The target is an ACB domain-containing protein from leotiomyceta, a large group of fungi. The binder is an antibody Fv, a heavy-chain and a light-chain variable domain, each numbered sequentially from its first residue.

Target: MVTQSEAFKKAAEESKQLTSKPSNEDLLEIYALYKIGTGEDVEKAPAPGGKAKLKAWQKAVDDGITVEQAQEKYVAKVEEMKTTYGFDANKQPEAVGQE

Starting design: VH: EVQLVESGAEVKKPGASVKVSCKASGYTFTSDHMHWVRQAPGQRLEWMGWIHLRNGIIKYSQKFQDRVTITRDTSASTAYMELSSLRSEDTAIYYCARADIKVKRKGGDYKVVRTWYWGQGTLVTVSS VL: QSALTQPASVSGSPGQSITISCTGTSSDIGSGYRVSWFQQHPGKAPKLMLYDVSNRPSGVSSRFSGSKSGNTASLTISGLQAEDEADYYCSSTSYKRPAVFGGGTKLTVL

Predicted complex (target, then binder):
Amino acid sequence: MVTQSEAFKKAAEESKQLTSKPSNEDLLEIYALYKIGTGEDVEKAPAPGGKAKLKAWQKAVDDGITVEQAQEKYVAKVEEMKTTYGFDANKQPEAVGQE
Amino acid sequence: EVQLVESGAEVKKPGASVKVSCKASGYTFTSDHMHWVRQAPGQRLEWMGWIHLRNGIIKYSQKFQDRVTITRDTSASTAYMELSSLRSEDTAIYYCARADIKVKRKGGDYKVVRTWYWGQGTLVTVSS
Amino acid sequence: QSALTQPASVSGSPGQSITISCTGTSSDIGSGYRVSWFQQHPGKAPKLMLYDVSNRPSGVSSRFSGSKSGNTASLTISGLQAEDEADYYCSSTSYKRPAVFGGGTKLTVL
């Protein structure tokens, strides 16, 4: 179990409030960063949500991204995505992009 | 350190087109959006559009969408803005501007830090 | 056509405090958290003074502060100095409108 920063938790909520659908590439990137940032172990993944997600996750692990770096990178990436895809703080968060 | 250098001033006739370049140097670590903003003499800043330098996604101001074309050359780290069917009221300084995002540690948490870098401006004069 | 509305001009004497308002709608300032303020001296490119409503970039004096209430953002400059005389622009983002600028406010220091 790893400590999630408040900025990381906020970014996770905001990633559900984007106003247009992100590219698959961006969704895979934040998926991998989220899994590492929560401390999940790719070697113990019981049934990842598909081969692309597993591949993106494994690549980020192989690149040596630490839990702390993943939380930092996740915050930065979500902030960039809010500009690219639009963001509405009043939008009800959607239950997507977390599994 | 990010530095934006725009192409030189231009004088154009009505009906012509102008293409302004904006070359970025330094690292582009947290944000890849390049904005174009113009300012006519004595007038307010007016946003024209942005391009995401990495993936090429573009947003145009509704006012300019029929006359402006924004492009980029990723290998040269350069964005371009082309404005067609020029009129005298298009006389302005044209800026490129880049909003960078960094994430810094602060007291056991992370803080989003934003920086804006502006080019020096390109004067485009449209006269008959 | 919902531009951000700023007063055309404000003035103050050295040492005083002044506030510049920036009014938008519920779909930009009212729903957005990315309100920025730029200072522009004549003949120069704008300089970022505040971002995300109230955050100061490195090197910006603590005399500059920002706030937001409802659809209105505010820039407050305390302890006015002659070099504060400039044009000030607010900017915001919204779901349907990429970065939009206010009309600008000319600050005169008397």

Every structure and every outcome here is computed: a model generates each interface and a scoring step predicts its effect on binding, with nothing measured.

How does the starting design sit? It lies mainly along a target helix running from Glu68 to Tyr85, and also reaches Ser5, Glu6 and Ala7 near the target's start. This surface is rich in acids. Heavy-chain Arg105 pairs with target Glu68, while heavy-chain Arg114 and light-chain Arg34 pair with target Glu79. Between the charges, heavy-chain Val103 rests on target Val75 and Ala76, and heavy-chain Trp50 and Ile57 cover target Thr84. Heavy-chain Asp109 hydrogen-bonds to target Ser5 and to the backbone of Glu6 and Ala7.

### Design 1: CDR-H1 and CDR-L3

What do two larger side chains do, heavy-chain Thr30Leu and light-chain Ala99Tyr?

Together they make the design more likely to bind, by the model, and it becomes the running best. The contacts don't explain why. Heavy-chain Thr30 only grazes target Glu80, Leu30 touches nothing steadily, and light-chain residue 99 has no steady contact before or after. Nearby, light-chain Tyr95 gains target Asp88.

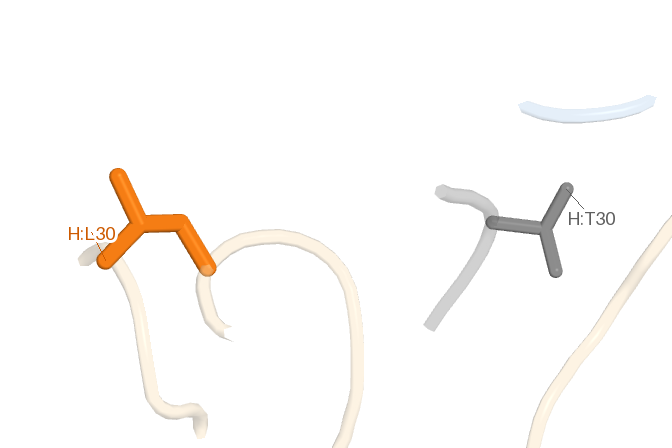
Heavy-chain Thr30Leu, old side chain gray and new one orange, with the old binder laid onto the new pose and no target residue close enough to draw. Only one of the repeated predictions is pictured each time, with dashes for its possible hydrogen bonds; the text goes by what most predictions agree on, which may be fewer bonds.

### Design 2: CDR-H2 and CDR-L1

Can an acid stand in for a greasy residue, in heavy-chain Ile57Glu with light-chain Ser31Val?

Predicted affinity is lower, so the running best stays. Heavy-chain Ile57 covers target Thr84 and Tyr85; Glu57 holds neither. A charged side chain probably suits that spot poorly. Light-chain Val31 adds only a faint touch on target Asp88.

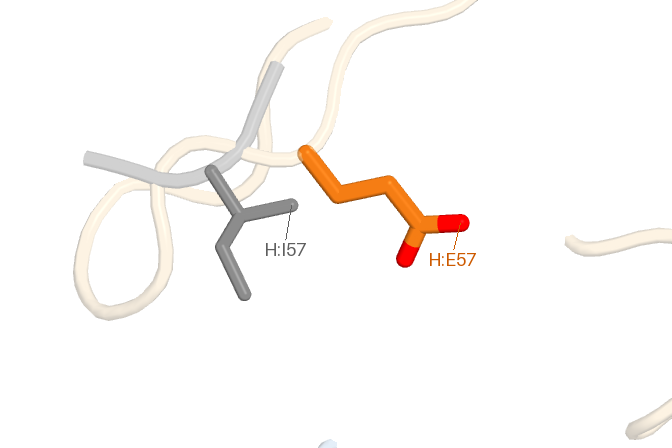
Heavy-chain Ile57Glu, with the old binder laid onto the new pose and no target residue close enough to draw.

### Design 3: CDR-H2 and CDR-H3

What follows from heavy-chain Trp50Leu/Val112Arg, one side chain shrinking and the other gaining a positive charge?

The modelled interface deteriorates badly, and the pair is dropped. Before, heavy-chain Trp50 covers target Thr83 and Thr84, and Val112 sits against Glu79. Afterwards the model offers no placement worth trusting, so the new contacts can't be read. Losing the broad aromatic surface may contribute, but the two replacements aren't separated.

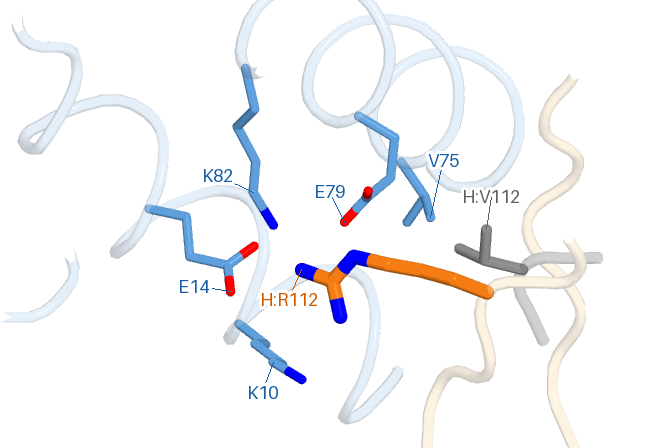
Heavy-chain Val112Arg laid onto the earlier pose, near target Glu14, Val75, Glu79 and Lys82.

### Design 4: four loops at once

How does the design respond to heavy-chain His33Pro/His52Asn/Arg114Tyr and light-chain Arg34Tyr?

It is far less likely to bind, by the model, and the running best is kept. The originals are busy: heavy-chain His33 and His52 hydrogen-bond to target Thr84 and Glu80, and both arginines form salt bridges with Glu79. No reliable pose replaces them. Removing two positive charges facing an acid is a likely cost, though no single replacement can be blamed.

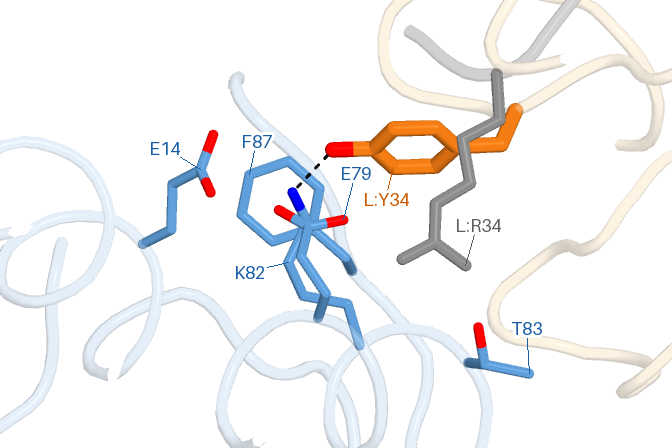
Light-chain Arg34Tyr beside target Glu79, Lys82, Thr83 and Phe87.

### Design 5: CDR-H1 and CDR-H2

Is asparagine a fair substitute for histidine, in heavy-chain His33Asn/Arg54Gly?

The design is less likely to bind, by the model, and isn't carried forward. Heavy-chain His33 touches target Glu80 and Thr83 and hydrogen-bonds to Thr84; Asn33 merely brushes Thr83. The smaller side chain may reach less. Heavy-chain residue 54 has no steady contact either way.

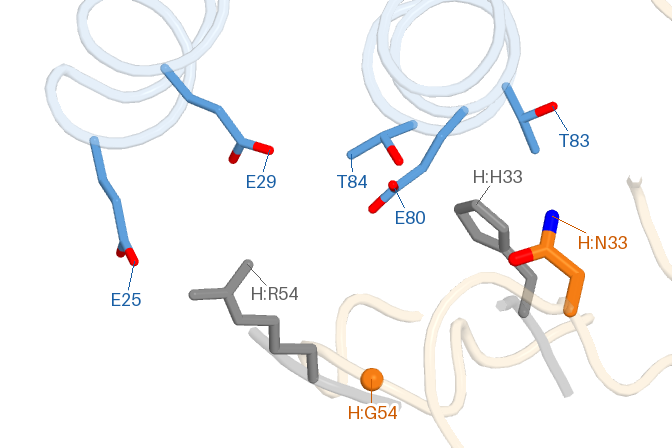
Heavy-chain His33Asn and Arg54Gly near target Glu25, Glu80, Thr83 and Thr84.

### Design 6: CDR-H2 and CDR-H3

What comes of heavy-chain Arg54His/Asp100Gly/Arg105Lys/Tyr110Phe?

The modelled interface improves, and this design becomes the running best. Heavy-chain Arg105 has no steady partner in the previous best, whereas Lys105 forms a salt bridge with target Glu68, a plausible source of gain. Phe110 gives up Tyr110's hydrogen bond to the Glu68 backbone but still covers Ser5, Gln71 and Glu72. His54 just reaches Glu25, and residue 100 touches nothing steadily. The four replacements share the credit.

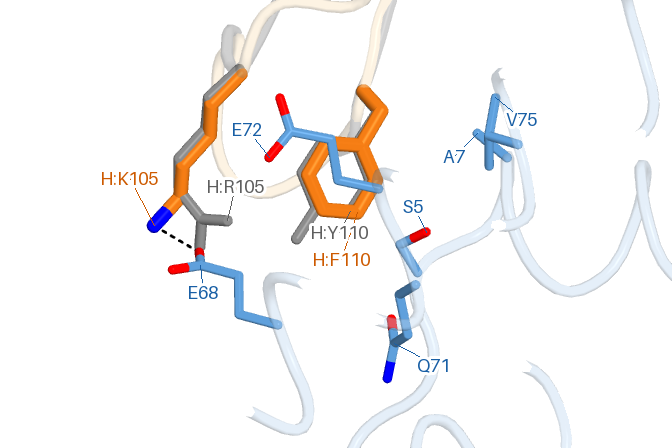
Heavy-chain Tyr110Phe and Arg105Lys near target Ser5, Glu68, Gln71 and Glu72.

### Design 7: CDR-H1, CDR-H3 and CDR-L1

Now heavy-chain His33Asn/Phe110Tyr is joined by light-chain Gly32Ser/Tyr33Asn. Better or worse?

Predicted affinity falls, and the running best stands. Heavy-chain Asn33 again only skims target Thr83. Tyr110 recovers its hydrogen bond to the Glu68 backbone, which doesn't rescue the group. Light-chain Asn33 loses Tyr33's contact with target Phe87, perhaps because it lacks an aromatic ring; Ser32 makes no steady contact.

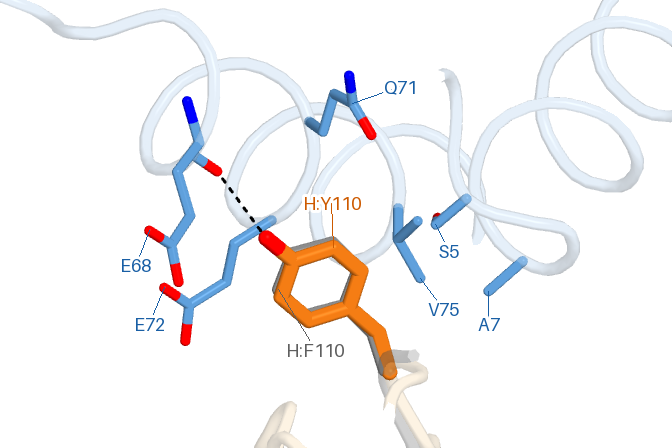
Heavy-chain Phe110Tyr near target Ser5, Glu68, Gln71 and Glu72.

### Design 8: CDR-H3

What if charge is removed at one position and reversed at another, in heavy-chain Lys105Ile/Asp109Arg?

The design becomes far less likely to bind, by the model, and is set aside. Heavy-chain Lys105 had paired with target Glu68, and Asp109 had hydrogen-bonded to Ser5 and to the backbone of Glu6 and Ala7. The new pose is too uncertain to show what replaces them. Isoleucine cannot pair with an acid, which may be part of the trouble.

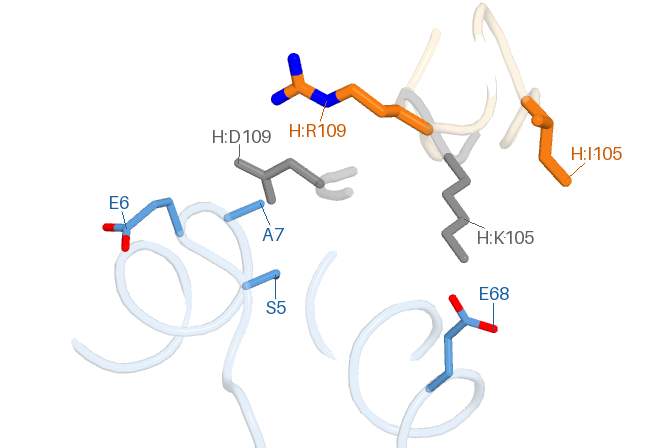
Heavy-chain Asp109Arg and Lys105Ile laid onto the earlier pose, near target Ser5, Glu6, Ala7 and Glu68.

### Design 9: CDR-H2 and CDR-L3

How do heavy-chain Lys59Gln and light-chain Tyr95Asp fare together?

Predicted affinity drops sharply, leaving the running best in place. The whole pose shifts. Light-chain Tyr95 had covered target Thr19 and Asp88, but Asp95 finds no steady contact; heavy-chain Lys59 had only grazed Thr84, and Gln59 doesn't. Placing an acid near target Asp88 might repel, but the shift prevents a clean reading.

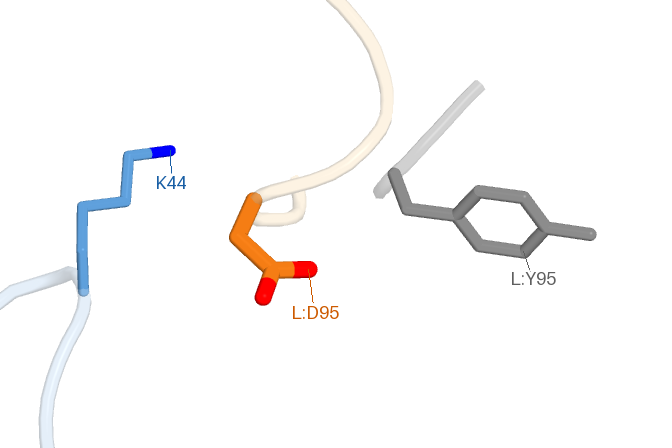
Light-chain Tyr95Asp, with the old binder laid onto the new pose and target Lys44 drawn.

### Design 10: CDR-H3 and CDR-L3

Light-chain Tyr95Asp returns, now beside heavy-chain Phe110Leu. Does the partner matter?

This time the prediction is about level with the running best, which is retained. Heavy-chain Leu110 still covers target Ser5, Gln71 and Glu72, probably because it is also nonpolar. Light-chain Asp95 hydrogen-bonds to Thr19 here, so this replacement alone need not ruin the modelled interface.

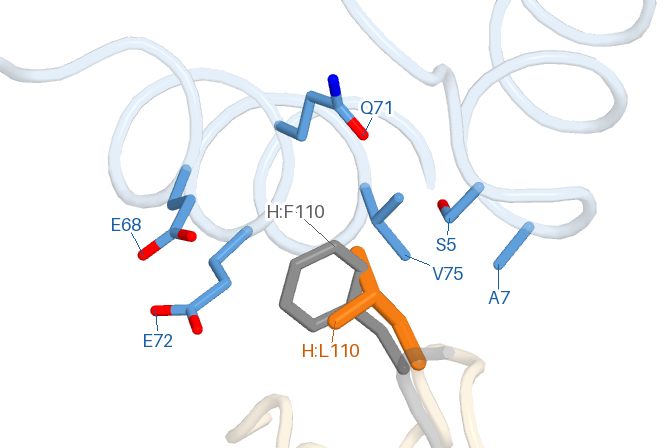
Heavy-chain Phe110Leu near target Ser5, Glu68, Gln71 and Glu72.

### Design 11: CDR-H2 and CDR-L1

Does a bigger ring help, in light-chain Tyr33Trp with heavy-chain Lys59Leu?

The design is about as likely to bind as before, by the model, and isn't adopted. Light-chain Trp33 keeps target Phe87 and adds Lys82, as its larger aromatic surface might allow. Heavy-chain Leu59 loses a faint touch on Thr84.

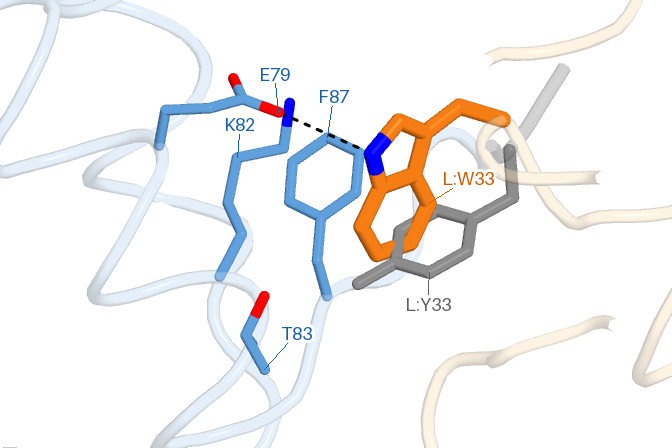
Light-chain Tyr33Trp near target Glu79, Lys82, Thr83 and Phe87.

### Design 12: CDR-H1 and CDR-H3

What happens when heavy-chain Leu30Thr restores the starting residue and Ala99Glu adds an acid?

The design is more likely to bind, by the model, and becomes the running best. The contacts offer little explanation: heavy-chain residue 30 touches nothing steadily in either form, and Glu99 only skims target Thr83. Heavy-chain Ile101 also picks up Ala76.

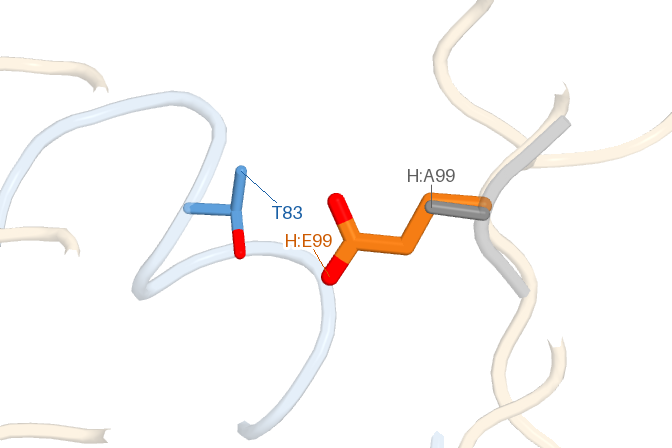
Heavy-chain Ala99Glu near target Thr83.

### Design 13: CDR-H3 and CDR-L1

Can neutral asparagine replace two arginines, in heavy-chain Arg114Asn and light-chain Arg34Asn?

Predicted affinity is lower, and the pair is rejected. Both arginines form salt bridges with target Glu79, and light-chain Arg34 also hydrogen-bonds to Thr83. Neither asparagine makes steady contact. Lost charge pairing is the likely reason, though the two are changed together.

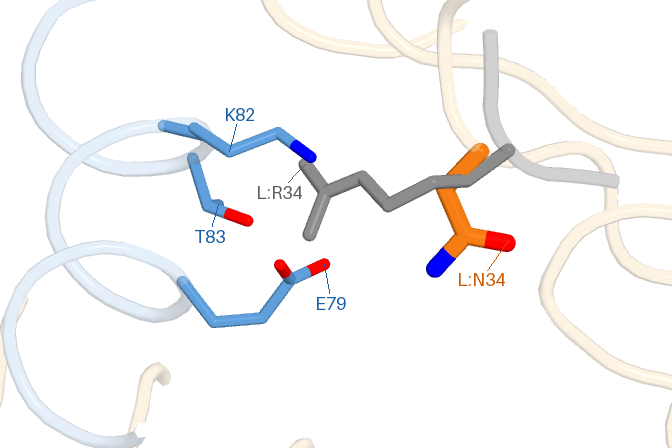
Light-chain Arg34Asn near target Glu79, Lys82 and Thr83.

### Design 14: CDR-H3 and CDR-L1

Heavy-chain Phe110Thr trims a ring while light-chain Tyr33Trp enlarges one. Where does that leave the design?

Roughly where it was, by prediction, so the running best remains. Heavy-chain Thr110 keeps only target Ala7, losing Ser5, Gln71 and Glu72. Light-chain Trp33 gains Glu79, Lys82 and Thr83, and holds Phe87 more firmly. These changes may offset each other.

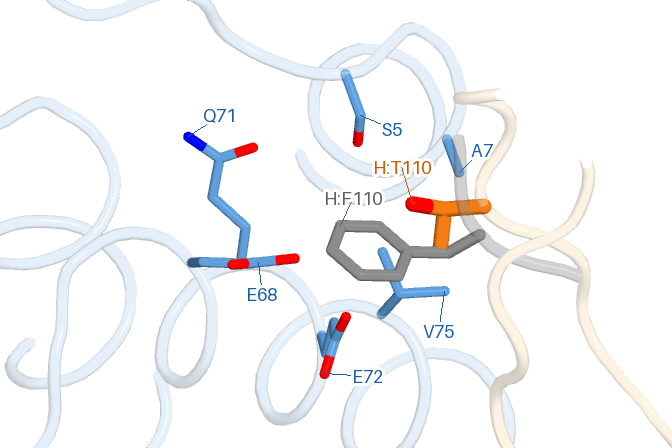
Heavy-chain Phe110Thr near target Ser5, Ala7, Gln71 and Glu72.

### Design 15: CDR-H2 and CDR-H3

Which way does heavy-chain His54Ile/Ile101His move the prediction?

The modelled interface deteriorates, and neither replacement is kept. Heavy-chain Ile101 touches target Ala76 and Glu79; His101 trades Ala76 for Glu80. A more polar side chain may suit Ala76 less well. Residue 54 has no steady contact in either form.

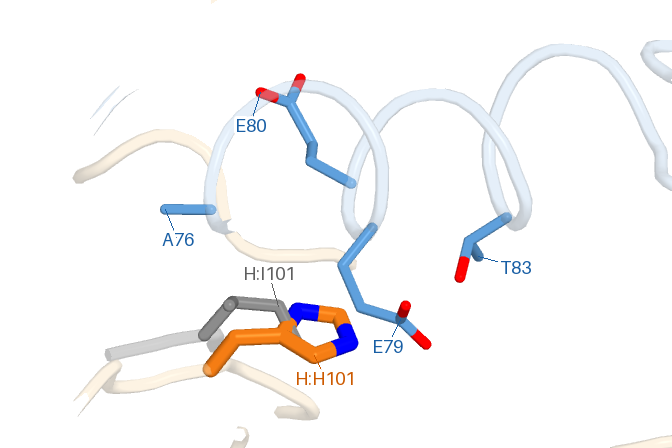
Heavy-chain Ile101His near target Ala76, Glu79, Glu80 and Thr83.

### Design 16: CDR-H3 and CDR-L1

Does a new positive charge pay off, in light-chain Ser31Arg with heavy-chain Val112Ile?

The prediction barely moves, and the running best is unchanged. Light-chain Arg31 forms a salt bridge with target Asp88, as opposite charges can, yet light-chain Tyr95 loses Thr19. Heavy-chain Ile112 stays against Glu79, just as Val112 does.

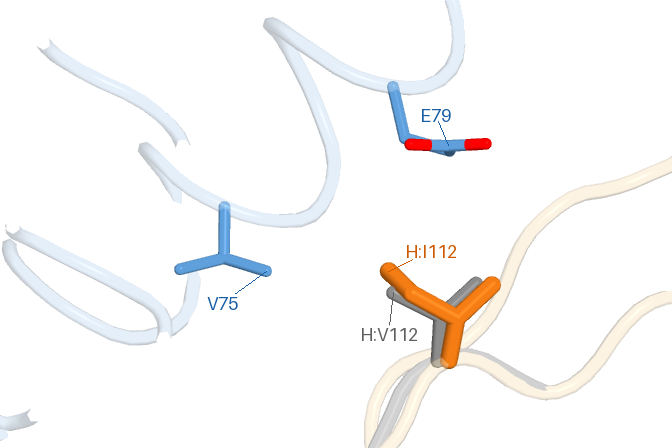
Heavy-chain Val112Ile near target Val75 and Glu79.

### Design 17: CDR-H3 and CDR-L3

What do heavy-chain Ile101Lys and light-chain Tyr95Phe do?

They make the design far less likely to bind, by the model, and are not adopted. Heavy-chain Ile101 had touched target Ala76 and Glu79, and light-chain Tyr95 had covered Thr19, Gly86 and Asp88. No dependable pose shows the new contacts. Lysine's charge may sit badly beside Ala76, even with an acid close by.

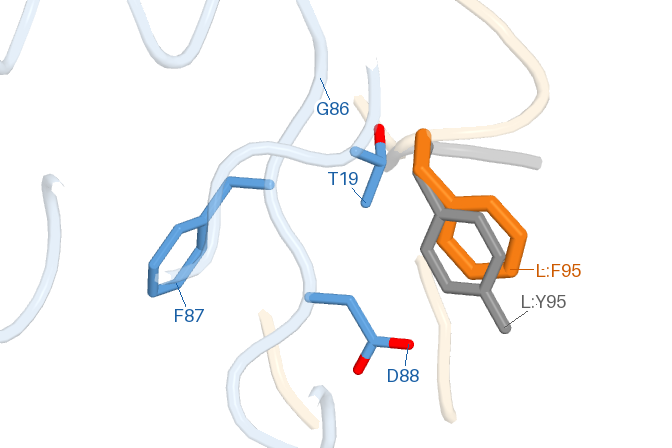
Light-chain Tyr95Phe near target Thr19, Gly86, Phe87 and Asp88.

### The best design and its lessons

Which design leads overall? It is Design 12, whose predicted affinity is far higher than the starting design's. It carries heavy-chain Arg54His/Ala99Glu/Asp100Gly/Arg105Lys/Tyr110Phe and light-chain Ala99Tyr.

Final design: VH: EVQLVESGAEVKKPGASVKVSCKASGYTFTSDHMHWVRQAPGQRLEWMGWIHLHNGIIKYSQKFQDRVTITRDTSASTAYMELSSLRSEDTAIYYCAREGIKVKKKGGDFKVVRTWYWGQGTLVTVSS VL: QSALTQPASVSGSPGQSITISCTGTSSDIGSGYRVSWFQQHPGKAPKLMLYDVSNRPSGVSSRFSGSKSGNTASLTISGLQAEDEADYYCSSTSYKRPYVFGGGTKLTVL

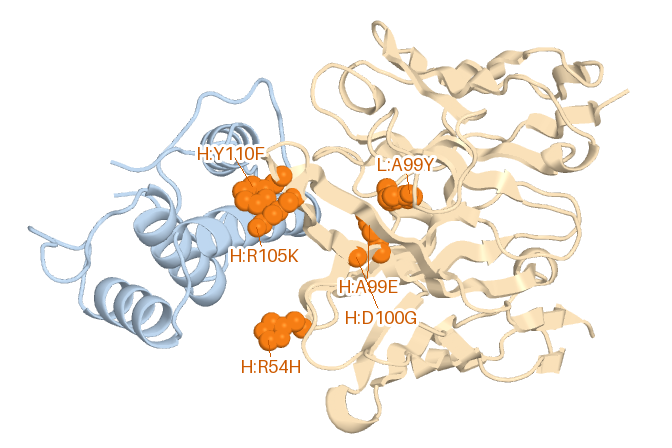
The whole final complex, target pale blue and binder pale orange, with side chains that differ from the start as orange spheres.

What does this target want from a binder? The predictions favor positive charge facing its acidic helix: heavy-chain Lys105 toward Glu68, and heavy-chain Arg114 with light-chain Arg34 toward Glu79. Designs that neutralize these positions all do worse, though always in combination.

Placement matters as much as charge. Heavy-chain positions 57, 101 and 112 are best kept nonpolar; polar or charged replacements there appear only in losing designs, while isoleucine at 112 is tolerated. Heavy-chain Trp50, His33, His52 and Asp109 also look worth keeping, with the same doubt about shared blame.

Other positions are more forgiving. Heavy-chain residue 110 accepts phenylalanine, leucine or even threonine in designs of similar predicted strength. Light-chain residue 33 takes tyrosine or tryptophan, while asparagine appears only in a losing group. Light-chain Tyr95 is a sensible default, since its replacements give mixed results. Finally, a new contact is no guarantee: the added salt bridge from light-chain Arg31 brings no predicted gain.